# Editing an antibody against ribosomal protein bL17

The target is large ribosomal subunit protein bL17: MAYSKLRRNTSQRKSLLRSLVSDLIIKEKIITTESKAKELQKKVEKVITLAKKKSLHHRRQVFKKLFDENINKEQTVTQKLFTTTAEKYMKRNGGYTRIIKTVPRRGDAAPMAIITFV

The starting antibody Fv, numbered sequentially along each chain: VH: QVQLVQSGAEVKKPGSSVKVSCKASGYTFTDYYISWVRQAPGQGLEYLGYINPKYDTENYNDKFKGRVTITADKSTSTAYMELSSLRSEDTAVYYCARTPIYYRLNEPHVWGQGTMVTVSS VL: DVVMTQSPLSLPVTLGQPASISCRSSQSIDERLGGNNLYWFQQRPGQSPRRLIYKISNRDSGVPDRFSGSGSGTDFTLKISRVEAEDVGVYYCMQQLNNLWTFGQGTKLEIK

Computed backbone of the complex, before any changes:
Amino acid sequence: MAYSKLRRNTSQRKSLLRSLVSDLIIKEKIITTESKAKELQKKVEKVITLAKKKSLHHRRQVFKKLFDENINKEQTVTQKLFTTTAEKYMKRNGGYTRIIKTVPRRGDAAPMAIITFV
Amino acid sequence: QVQLVQSGAEVKKPGSSVKVSCKASGYTFTDYYISWVRQAPGQGLEYLGYINPKYDTENYNDKFKGRVTITADKSTSTAYMELSSLRSEDTAVYYCARTPIYYRLNEPHVWGQGTMVTVSS
Amino acid sequence: DVVMTQSPLSLPVTLGQPASISCRSSQSIDERLGGNNLYWFQQRPGQSPRRLIYKISNRDSGVPDRFSGSGSGTDFTLKISRVEAEDVGVYYCMQQLNNLWTFGQGTKLEIK
Repeated sequence: MAYSKLRRNTSQRKSLLRSLVSDLIIKEKIITTESKAKELQKKVEKVITLAKKKSLHHRRQVFKKLFDENINKEQTVTQKLFTTTAEKYMKRNGGYTRIIKTVPRRGDAAPMAIITFV
Repeated sequence: QVQLVQSGAEVKKPGSSVKVSCKASGYTFTDYYISWVRQAPGQGLEYLGYINPKYDTENYNDKFKGRVTITADKSTSTAYMELSSLRSEDTAVYYCARTPIYYRLNEPHVWGQGTMVTVSS
Repeated sequence: DVVMTQSPLSLPVTLGQPASISCRSSQSIDERLGGNNLYWFQQRPGQSPRRLIYKISNRDSGVPDRFSGSGSGTDFTLKISRVEAEDVGVYYCMQQLNNLWTFGQGTKLEIK
């Protein structure tokens, strides 16, 4: 893929995506570059599909793909995903998110987008 | 006052179906799960499954998949549990319960009074 | 699938004495993955079940402090420090994963 200038190592890229998955689950709507939004969409939809299966095996796989941060005193990202997010989309096959293009970012004119749950 | 009132006792023949209702009041129906548990005479508790009325999504204990259907009617704040192809071992008291969502686990369960279903020929 | 095994199944106790009920799960589940979603229920004769303890050791509102829960891994315990006549009934442990419940067999507590 064409981002070679920003790919310094695989660990940093994995950590960025993992953080973005967690942020989207927490906030349900985030603004980022269009290219990051498209990459995040692929990742988070796979994560939600895994979470819908609700086995211990799939829970372990999901845990590796996000940071299980505390959202509040009583809820973590993983808990929200398996209870609220996955249940919301249990009867849907894919298409859990959408991308809405916004104005370009000032400075570098980067194409920007909102990614949100449907 | 939060209250769950279940439909009355039923006597059924083997092979038929039963549908137990659970009318909720005193709270916002879509903010909580409705869970279903049964107890055969002299036996322990057995989980059937639950519904999330907010999203109309349900899940079942694998033991009962194919025979149990749990539904909810938001307009009447009523949940239903239907069990088909009844056998004598399905004779039990059936309970509904309002149960909290995961991040509100400190909130109490509220139980219906139970519905006796007897399956006999 | 997880299986919950209680012991003893029958527990006669003298009034005022302690009682201890054991619950063992067939699998150890990491707490971050939901392994600490272990609950205790009480069912008095002729009544609906009542939750006593959630997440291993947290008492519900209105549950007397003579009830305590503990444990980790596969081994969990409900203790009653001083049994009272109103404690007669059946006690169930339950593990919850993804809001699906698995009950133990129950322990019938009786006064000698």

All structures and binding effects here are computed rather than measured, and they may be mistaken.

## Heavy-chain Y103D

Heavy-chain Y103D, in CDR-H3, is predicted to be tolerated. The tyrosine rests against target E74 and Q75, whereas the shorter aspartate finds no lasting partner and the binder shifts. Those ring contacts seem dispensable here, but removing them gains nothing, so the starting design remains the running best.

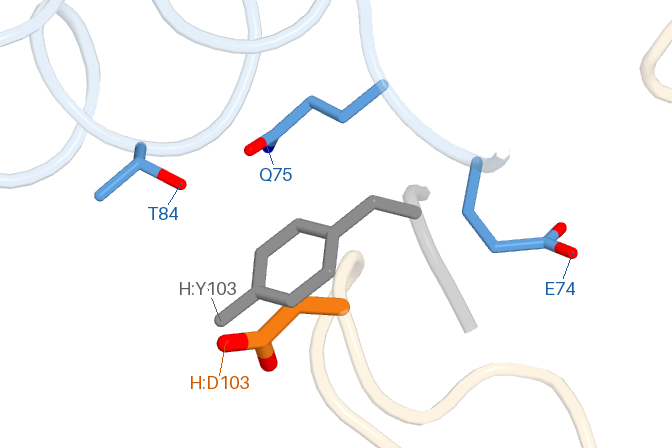
Heavy-chain Y103D near target E74, Q75 and T84, with the old side chain in gray, the new one in orange and target residues in blue. Only one of the repeated predictions is pictured each time, with dashes for its possible hydrogen bonds; the text follows the consensus of the predictions, so the two can differ.

## Light-chain N98D

In CDR-L3, light-chain N98D leaves predicted binding about the same. The asparagine hydrogen-bonds to target R59 and to the backbone of target K54. Aspartate gives up that backbone bond and forms a salt bridge with the arginine. This looks like an even trade of polar contacts, and the edit is not kept.

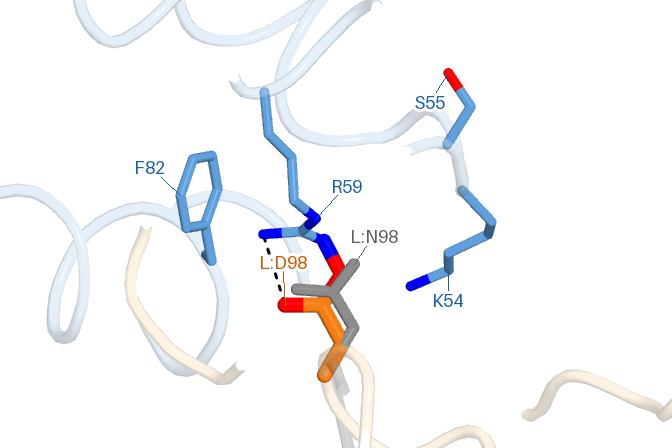
Light-chain N98D with target K54, S55, R59 and F82.

## Light-chain I29V

The calculation is indifferent to light-chain I29V in CDR-L1. Valine is one carbon smaller than isoleucine but still reaches target L56, so either branched side chain appears able to supply this hydrophobic contact. Isoleucine stays.

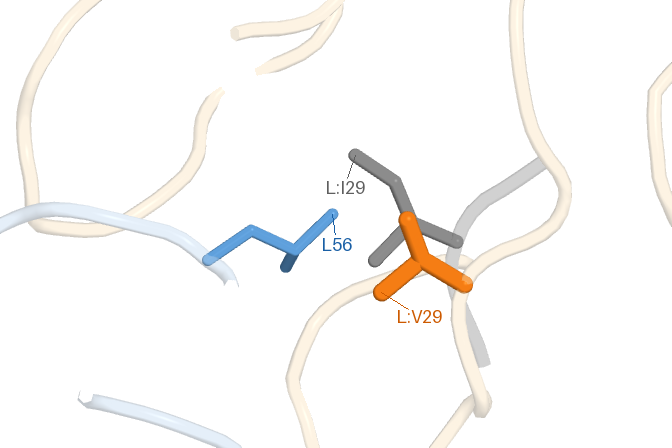
Light-chain I29V beside target L56.

## Heavy-chain E58Q

The predicted effect of heavy-chain E58Q, in CDR-H2, is neutral. Removing the charge ends a salt bridge with target K91, and the glutamine only grazes target K54. Heavy-chain D56 takes over the bridge, which may offset the loss. The running best is unchanged.

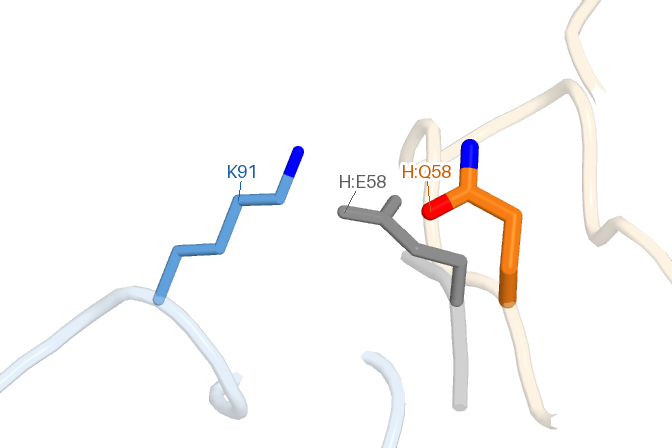
Heavy-chain E58Q and target K91.

## Light-chain N98F

Light-chain N98F is predicted to strengthen binding. In place of hydrogen bonds to target K54 and R59, the phenylalanine lies against target R59, F82 and T83. A ring can cover both an aromatic neighbor and the carbon stem of an arginine, which may suit this patch better than a small polar group does. This mutant becomes the running best.

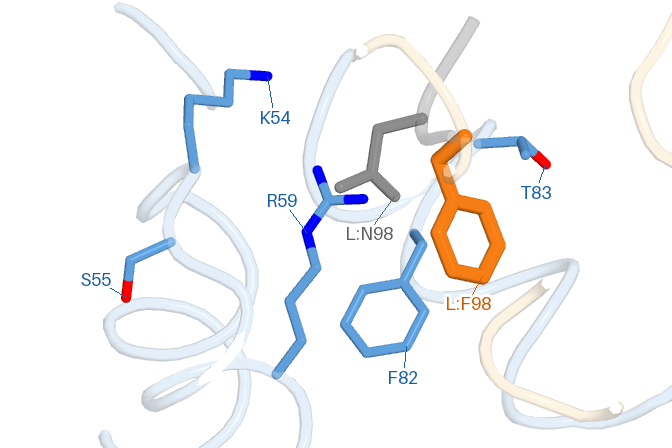
Light-chain N98F among target K54, S55, R59, F82 and T83.

## Heavy-chain Y55F + light-chain G35F

Together, heavy-chain Y55F + light-chain G35F are favored by the calculation. In CDR-H2, heavy-chain F55 sheds a hydroxyl, keeps its contacts with target E87 and K88, and adds target T84. In CDR-L1, where glycine makes no stable contact, light-chain F35 reaches target R59, Q79 and F82.

The binder shifts, and light-chain F98 now meets target K54, S55, L56 and F82. Broader nonpolar contact plausibly explains the gain, though this mutant cannot apportion it between the edits. Both are carried forward.

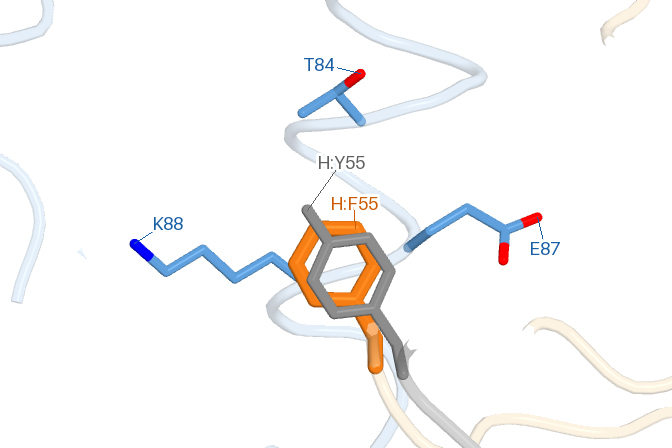
Heavy-chain Y55F with target T84, E87 and K88.

## Heavy-chain T57S

Heavy-chain T57S, in CDR-H2, makes little difference to predicted binding. Serine retains the hydroxyl, and like threonine it hydrogen-bonds to target E87 and touches target M90. The extra methyl group seems unimportant, and the running best keeps threonine.

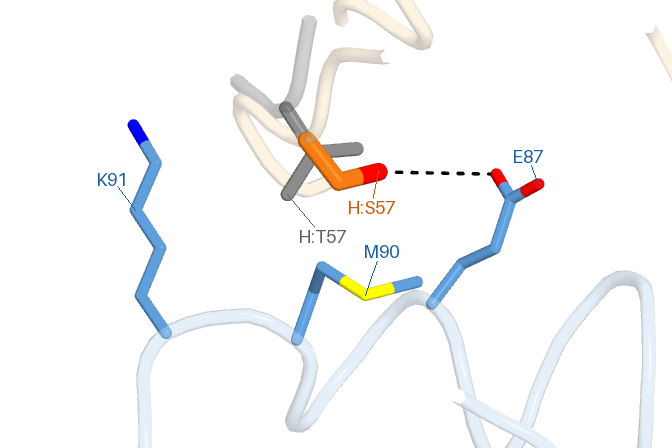
Heavy-chain T57S near target E87, M90 and K91.

## Heavy-chain N52L

Also in CDR-H2, heavy-chain N52L is predicted to be tolerated. Leucine leans on target E87 but cannot reproduce the asparagine's hydrogen bond to it. Heavy-chain Y50 also loses its bond to that glutamate, while heavy-chain Y33 gains one, perhaps compensating. The edit is not adopted.

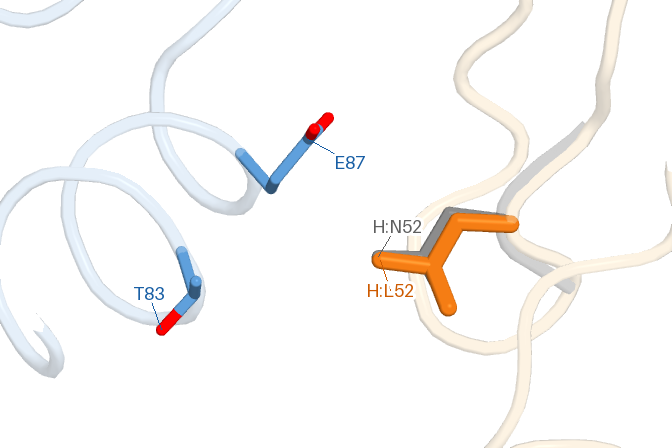
Heavy-chain N52L with target T83 and E87.

## Light-chain N99G

Light-chain N99G, in CDR-L3, comes out neutral in the calculation. The asparagine only brushes target K54 and E87, and glycine has no persistent contact. So marginal a side chain probably has little to lose, and the running best stands.

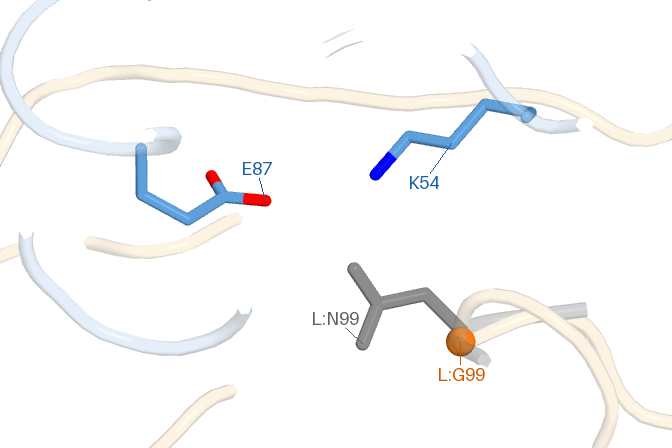
Light-chain N99G near target K54 and E87.

## Light-chain F98N

The reversion light-chain F98N is predicted to weaken binding greatly. The ring's packing across target K54, S55, L56 and F82 gives way to the original hydrogen bonds with target R59 and the K54 backbone, and the binder moves. Heavy-chain F55 also slips off target T84 and E87, suggesting that the light-chain ring helps seat both chains. Phenylalanine stays.

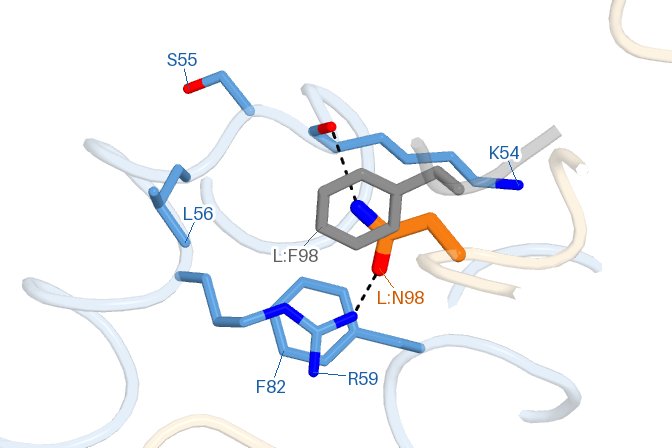
Light-chain F98N with target K54, S55, L56, R59 and F82.

## Light-chain F98D

For light-chain F98D, the predicted effect is negative. Aspartate still touches target K54 and forms a salt bridge with target R59, but contact with target S55, L56 and F82 disappears as the binder shifts. A matched charge apparently cannot replace the ring's broad surface, so the edit is dropped.

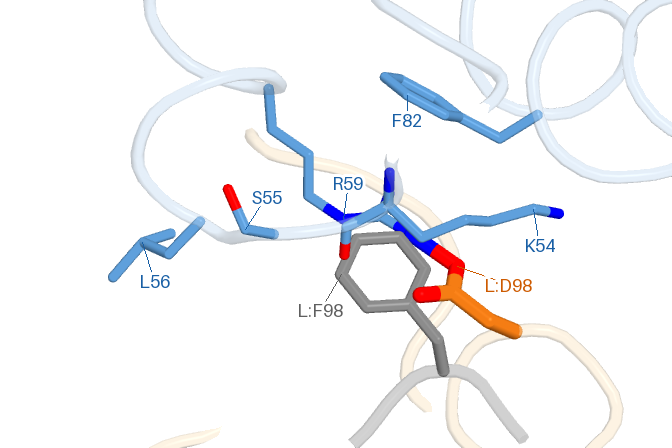
Light-chain F98D among target K54, S55, L56, R59 and F82.

## Light-chain L97I

Next door in CDR-L3, light-chain L97I is neither favored nor disfavored by the calculation. Both isomers sit against target L56, so this contact seems insensitive to where the hydrophobic side chain branches. Leucine is retained.

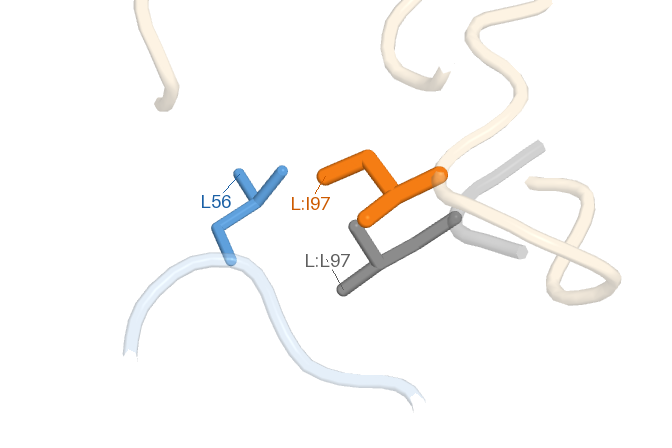
Light-chain L97I beside target L56.

## Heavy-chain R104V

Heavy-chain R104V, in CDR-H3, is predicted to be very damaging. Arginine forms a salt bridge with target E74, which the short, uncharged valine scarcely reaches. Losing the charge pair may contribute, but the bridge also vanishes in the tolerated heavy-chain T57S and light-chain L97I mutants, so it cannot fully explain the drop. The running best keeps arginine.

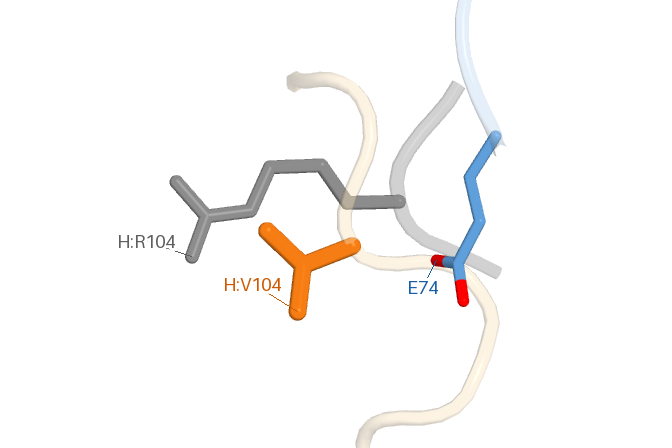
Heavy-chain R104V near target E74, with the old binder overlaid on the new pose.

## Light-chain G35-site edit F35E

Light-chain F35E is predicted to diminish binding sharply. Phenylalanine lies against target R59, Q79 and F82, while glutamate holds on to nothing, not even the arginine, and the binder repositions. This suggests that the ring matters in its own right, although the added charge could also be harmful. The edit is discarded.

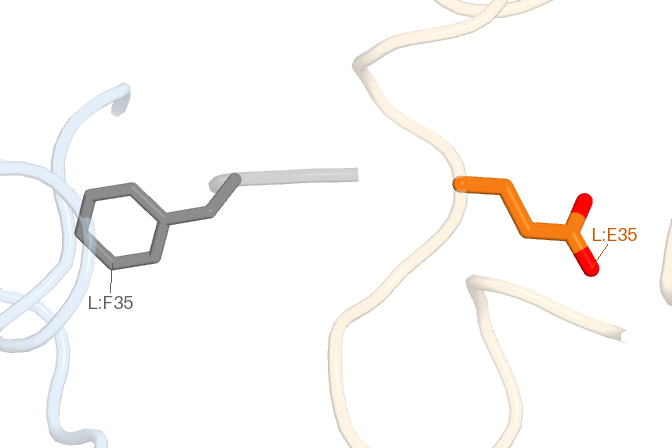
Light-chain F35E, with the old binder overlaid on the new pose and no target residue near enough to draw.

## Heavy-chain T57K + Y103Q

The heavy-chain pair T57K + Y103Q is strongly disfavored by the calculation. In the running best, the threonine hydrogen-bonds to target E87 and touches target M90. The tyrosine lies along target E74, Q75 and Q79, with a hydrogen bond to target Q75. The mutant cannot be placed reliably on the target, so its contacts offer no explanation and neither edit can be singled out. Neither is kept.

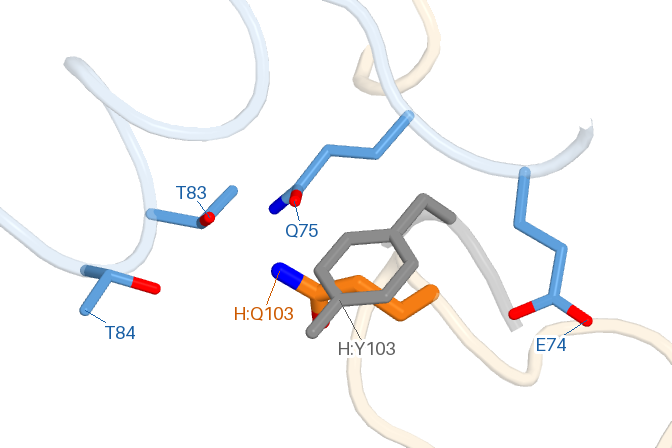
Heavy-chain Y103Q near target E74, Q75, T83 and T84, with the old binder overlaid on the new pose.

## Heavy-chain Y103Q

Made alone, heavy-chain Y103Q is predicted to be tolerated. Glutamine merely skims target Q79, but heavy-chain Y102 picks up target E74 and Q75, possibly covering for the missing ring. The preceding loss therefore points to heavy-chain T57K or to the combination. A long lysine may fit poorly where threonine and serine both serve. The running best does not change.

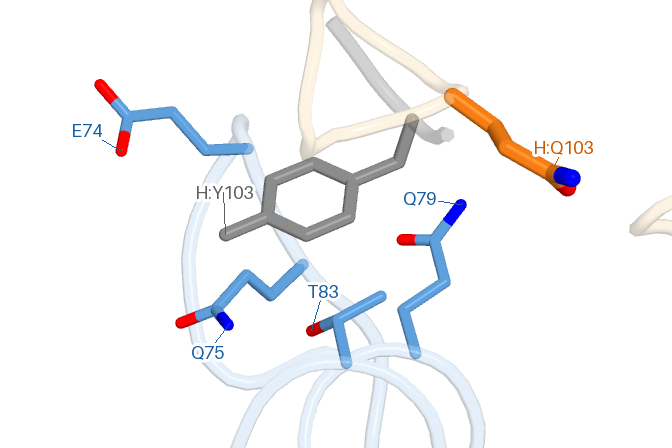
Heavy-chain Y103Q with target E74, Q75, Q79 and T83.

## Heavy-chain Y102T

In CDR-H3, heavy-chain Y102T is predicted to boost binding slightly. Tyrosine hydrogen-bonds to target K54 and rests on target T83, whereas threonine makes only glancing contact with the latter. The contacts do not explain this small gain. The mutant becomes the running best.

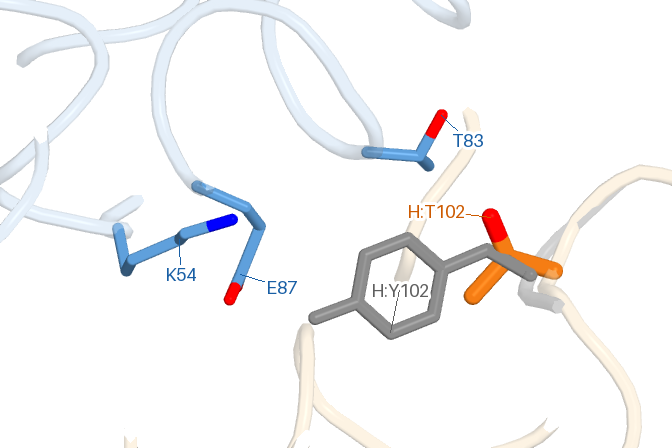
Heavy-chain Y102T near target K54, T83 and E87.

## Heavy-chain N52L, with T102 in place

On this running best, heavy-chain N52L is predicted to weaken binding severely. Leucine again trades the hydrogen bond to target E87 for simple packing. Heavy-chain Y103 also loses its contact with target E74 and its hydrogen bond to target Q75, and heavy-chain F55 leaves target T84.

The same edit is neutral alongside heavy-chain Y102, so its cost appears to depend on the surrounding residues. Asparagine stays.

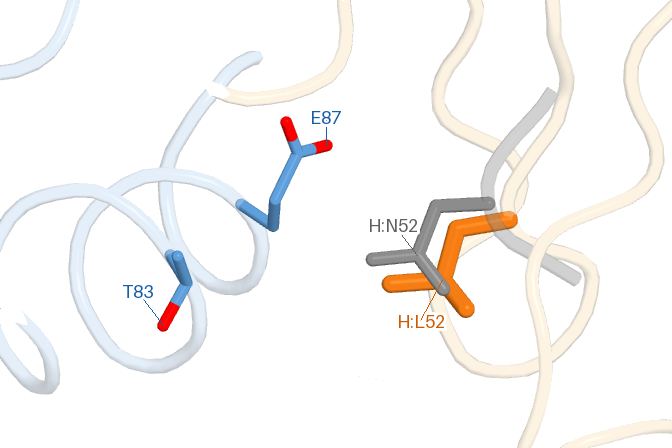
Heavy-chain N52L beside target T83 and E87.

## Heavy-chain T57S + light-chain F98D

The predicted effect of heavy-chain T57S + light-chain F98D is negative. Serine preserves the contacts with target E87 and M90 but loses target K91. Aspartate forms a salt bridge with target R59 and touches target F82, giving up target K54, S55 and L56. The earlier single mutants make the missing ring the likelier cause, though neither edit is tested alone on this running best. Both are set aside.

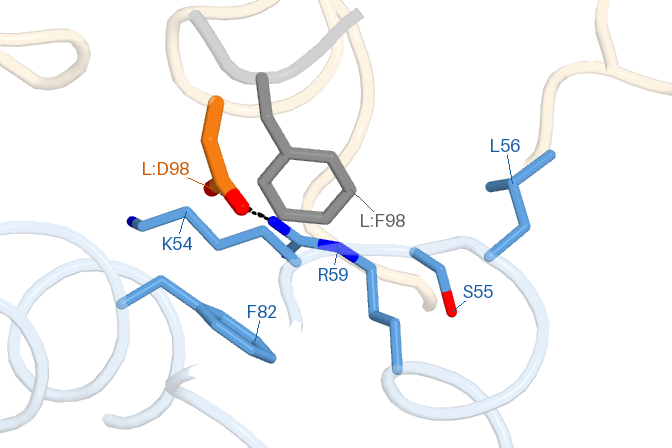
Light-chain F98D with target K54, S55, L56, R59 and F82.

## The final design

The overall best carries heavy-chain Y55F + Y102T and light-chain G35F + N98F. The calculation favors it over the start by a wide margin, with moderate confidence in the modelled interface.

Its sequence is: VH: QVQLVQSGAEVKKPGSSVKVSCKASGYTFTDYYISWVRQAPGQGLEYLGYINPKFDTENYNDKFKGRVTITADKSTSTAYMELSSLRSEDTAVYYCARTPITYRLNEPHVWGQGTMVTVSS VL: DVVMTQSPLSLPVTLGQPASISCRSSQSIDERLGFNNLYWFQQRPGQSPRRLIYKISNRDSGVPDRFSGSGSGTDFTLKISRVEAEDVGVYYCMQQLFNLWTFGQGTKLEIK

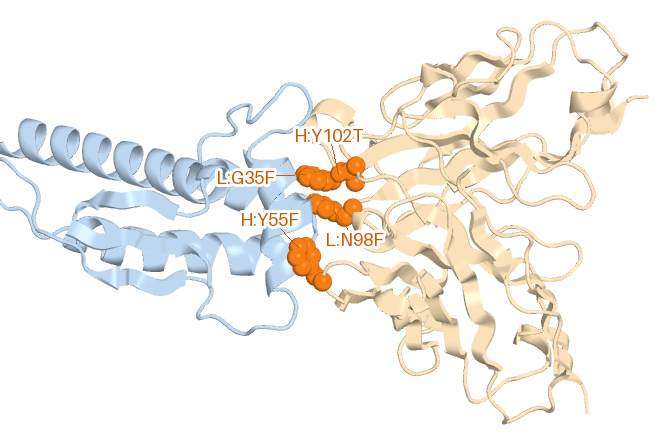
The whole final complex, with the target in pale blue, the binder in pale orange and side chains that differ from the start as orange spheres.

## What bL17 wants from a binder

The predictions most clearly favor aromatic packing around target F82. Light-chain F35 covers it along with target R59 and Q79, while light-chain F98 extends the coverage across target K54, S55 and L56. Beside them, light-chain L33 meets target R59, and either leucine or isoleucine at light-chain position 97 suits target L56.

Around target E87, the predictions favor hydrogen-bond donors: heavy-chain Y50, N52 and a small hydroxyl-bearing residue at position 57, with heavy-chain F55 packed alongside. Opposite charges complete the site. Heavy-chain R104 pairs with target E74, and heavy-chain E58 with target K91, although the latter charge is replaceable in the starting design. Threonine is slightly preferred to tyrosine at heavy-chain position 102. Heavy-chain Y103 makes broad contact but tolerates replacement, at least while heavy-chain Y102 is present.

The predictions argue against asparagine or aspartate at light-chain position 98, glutamate at light-chain position 35, valine at heavy-chain position 104 and probably lysine at heavy-chain position 57. They also disfavor leucine at heavy-chain position 52 once heavy-chain T102 is in place.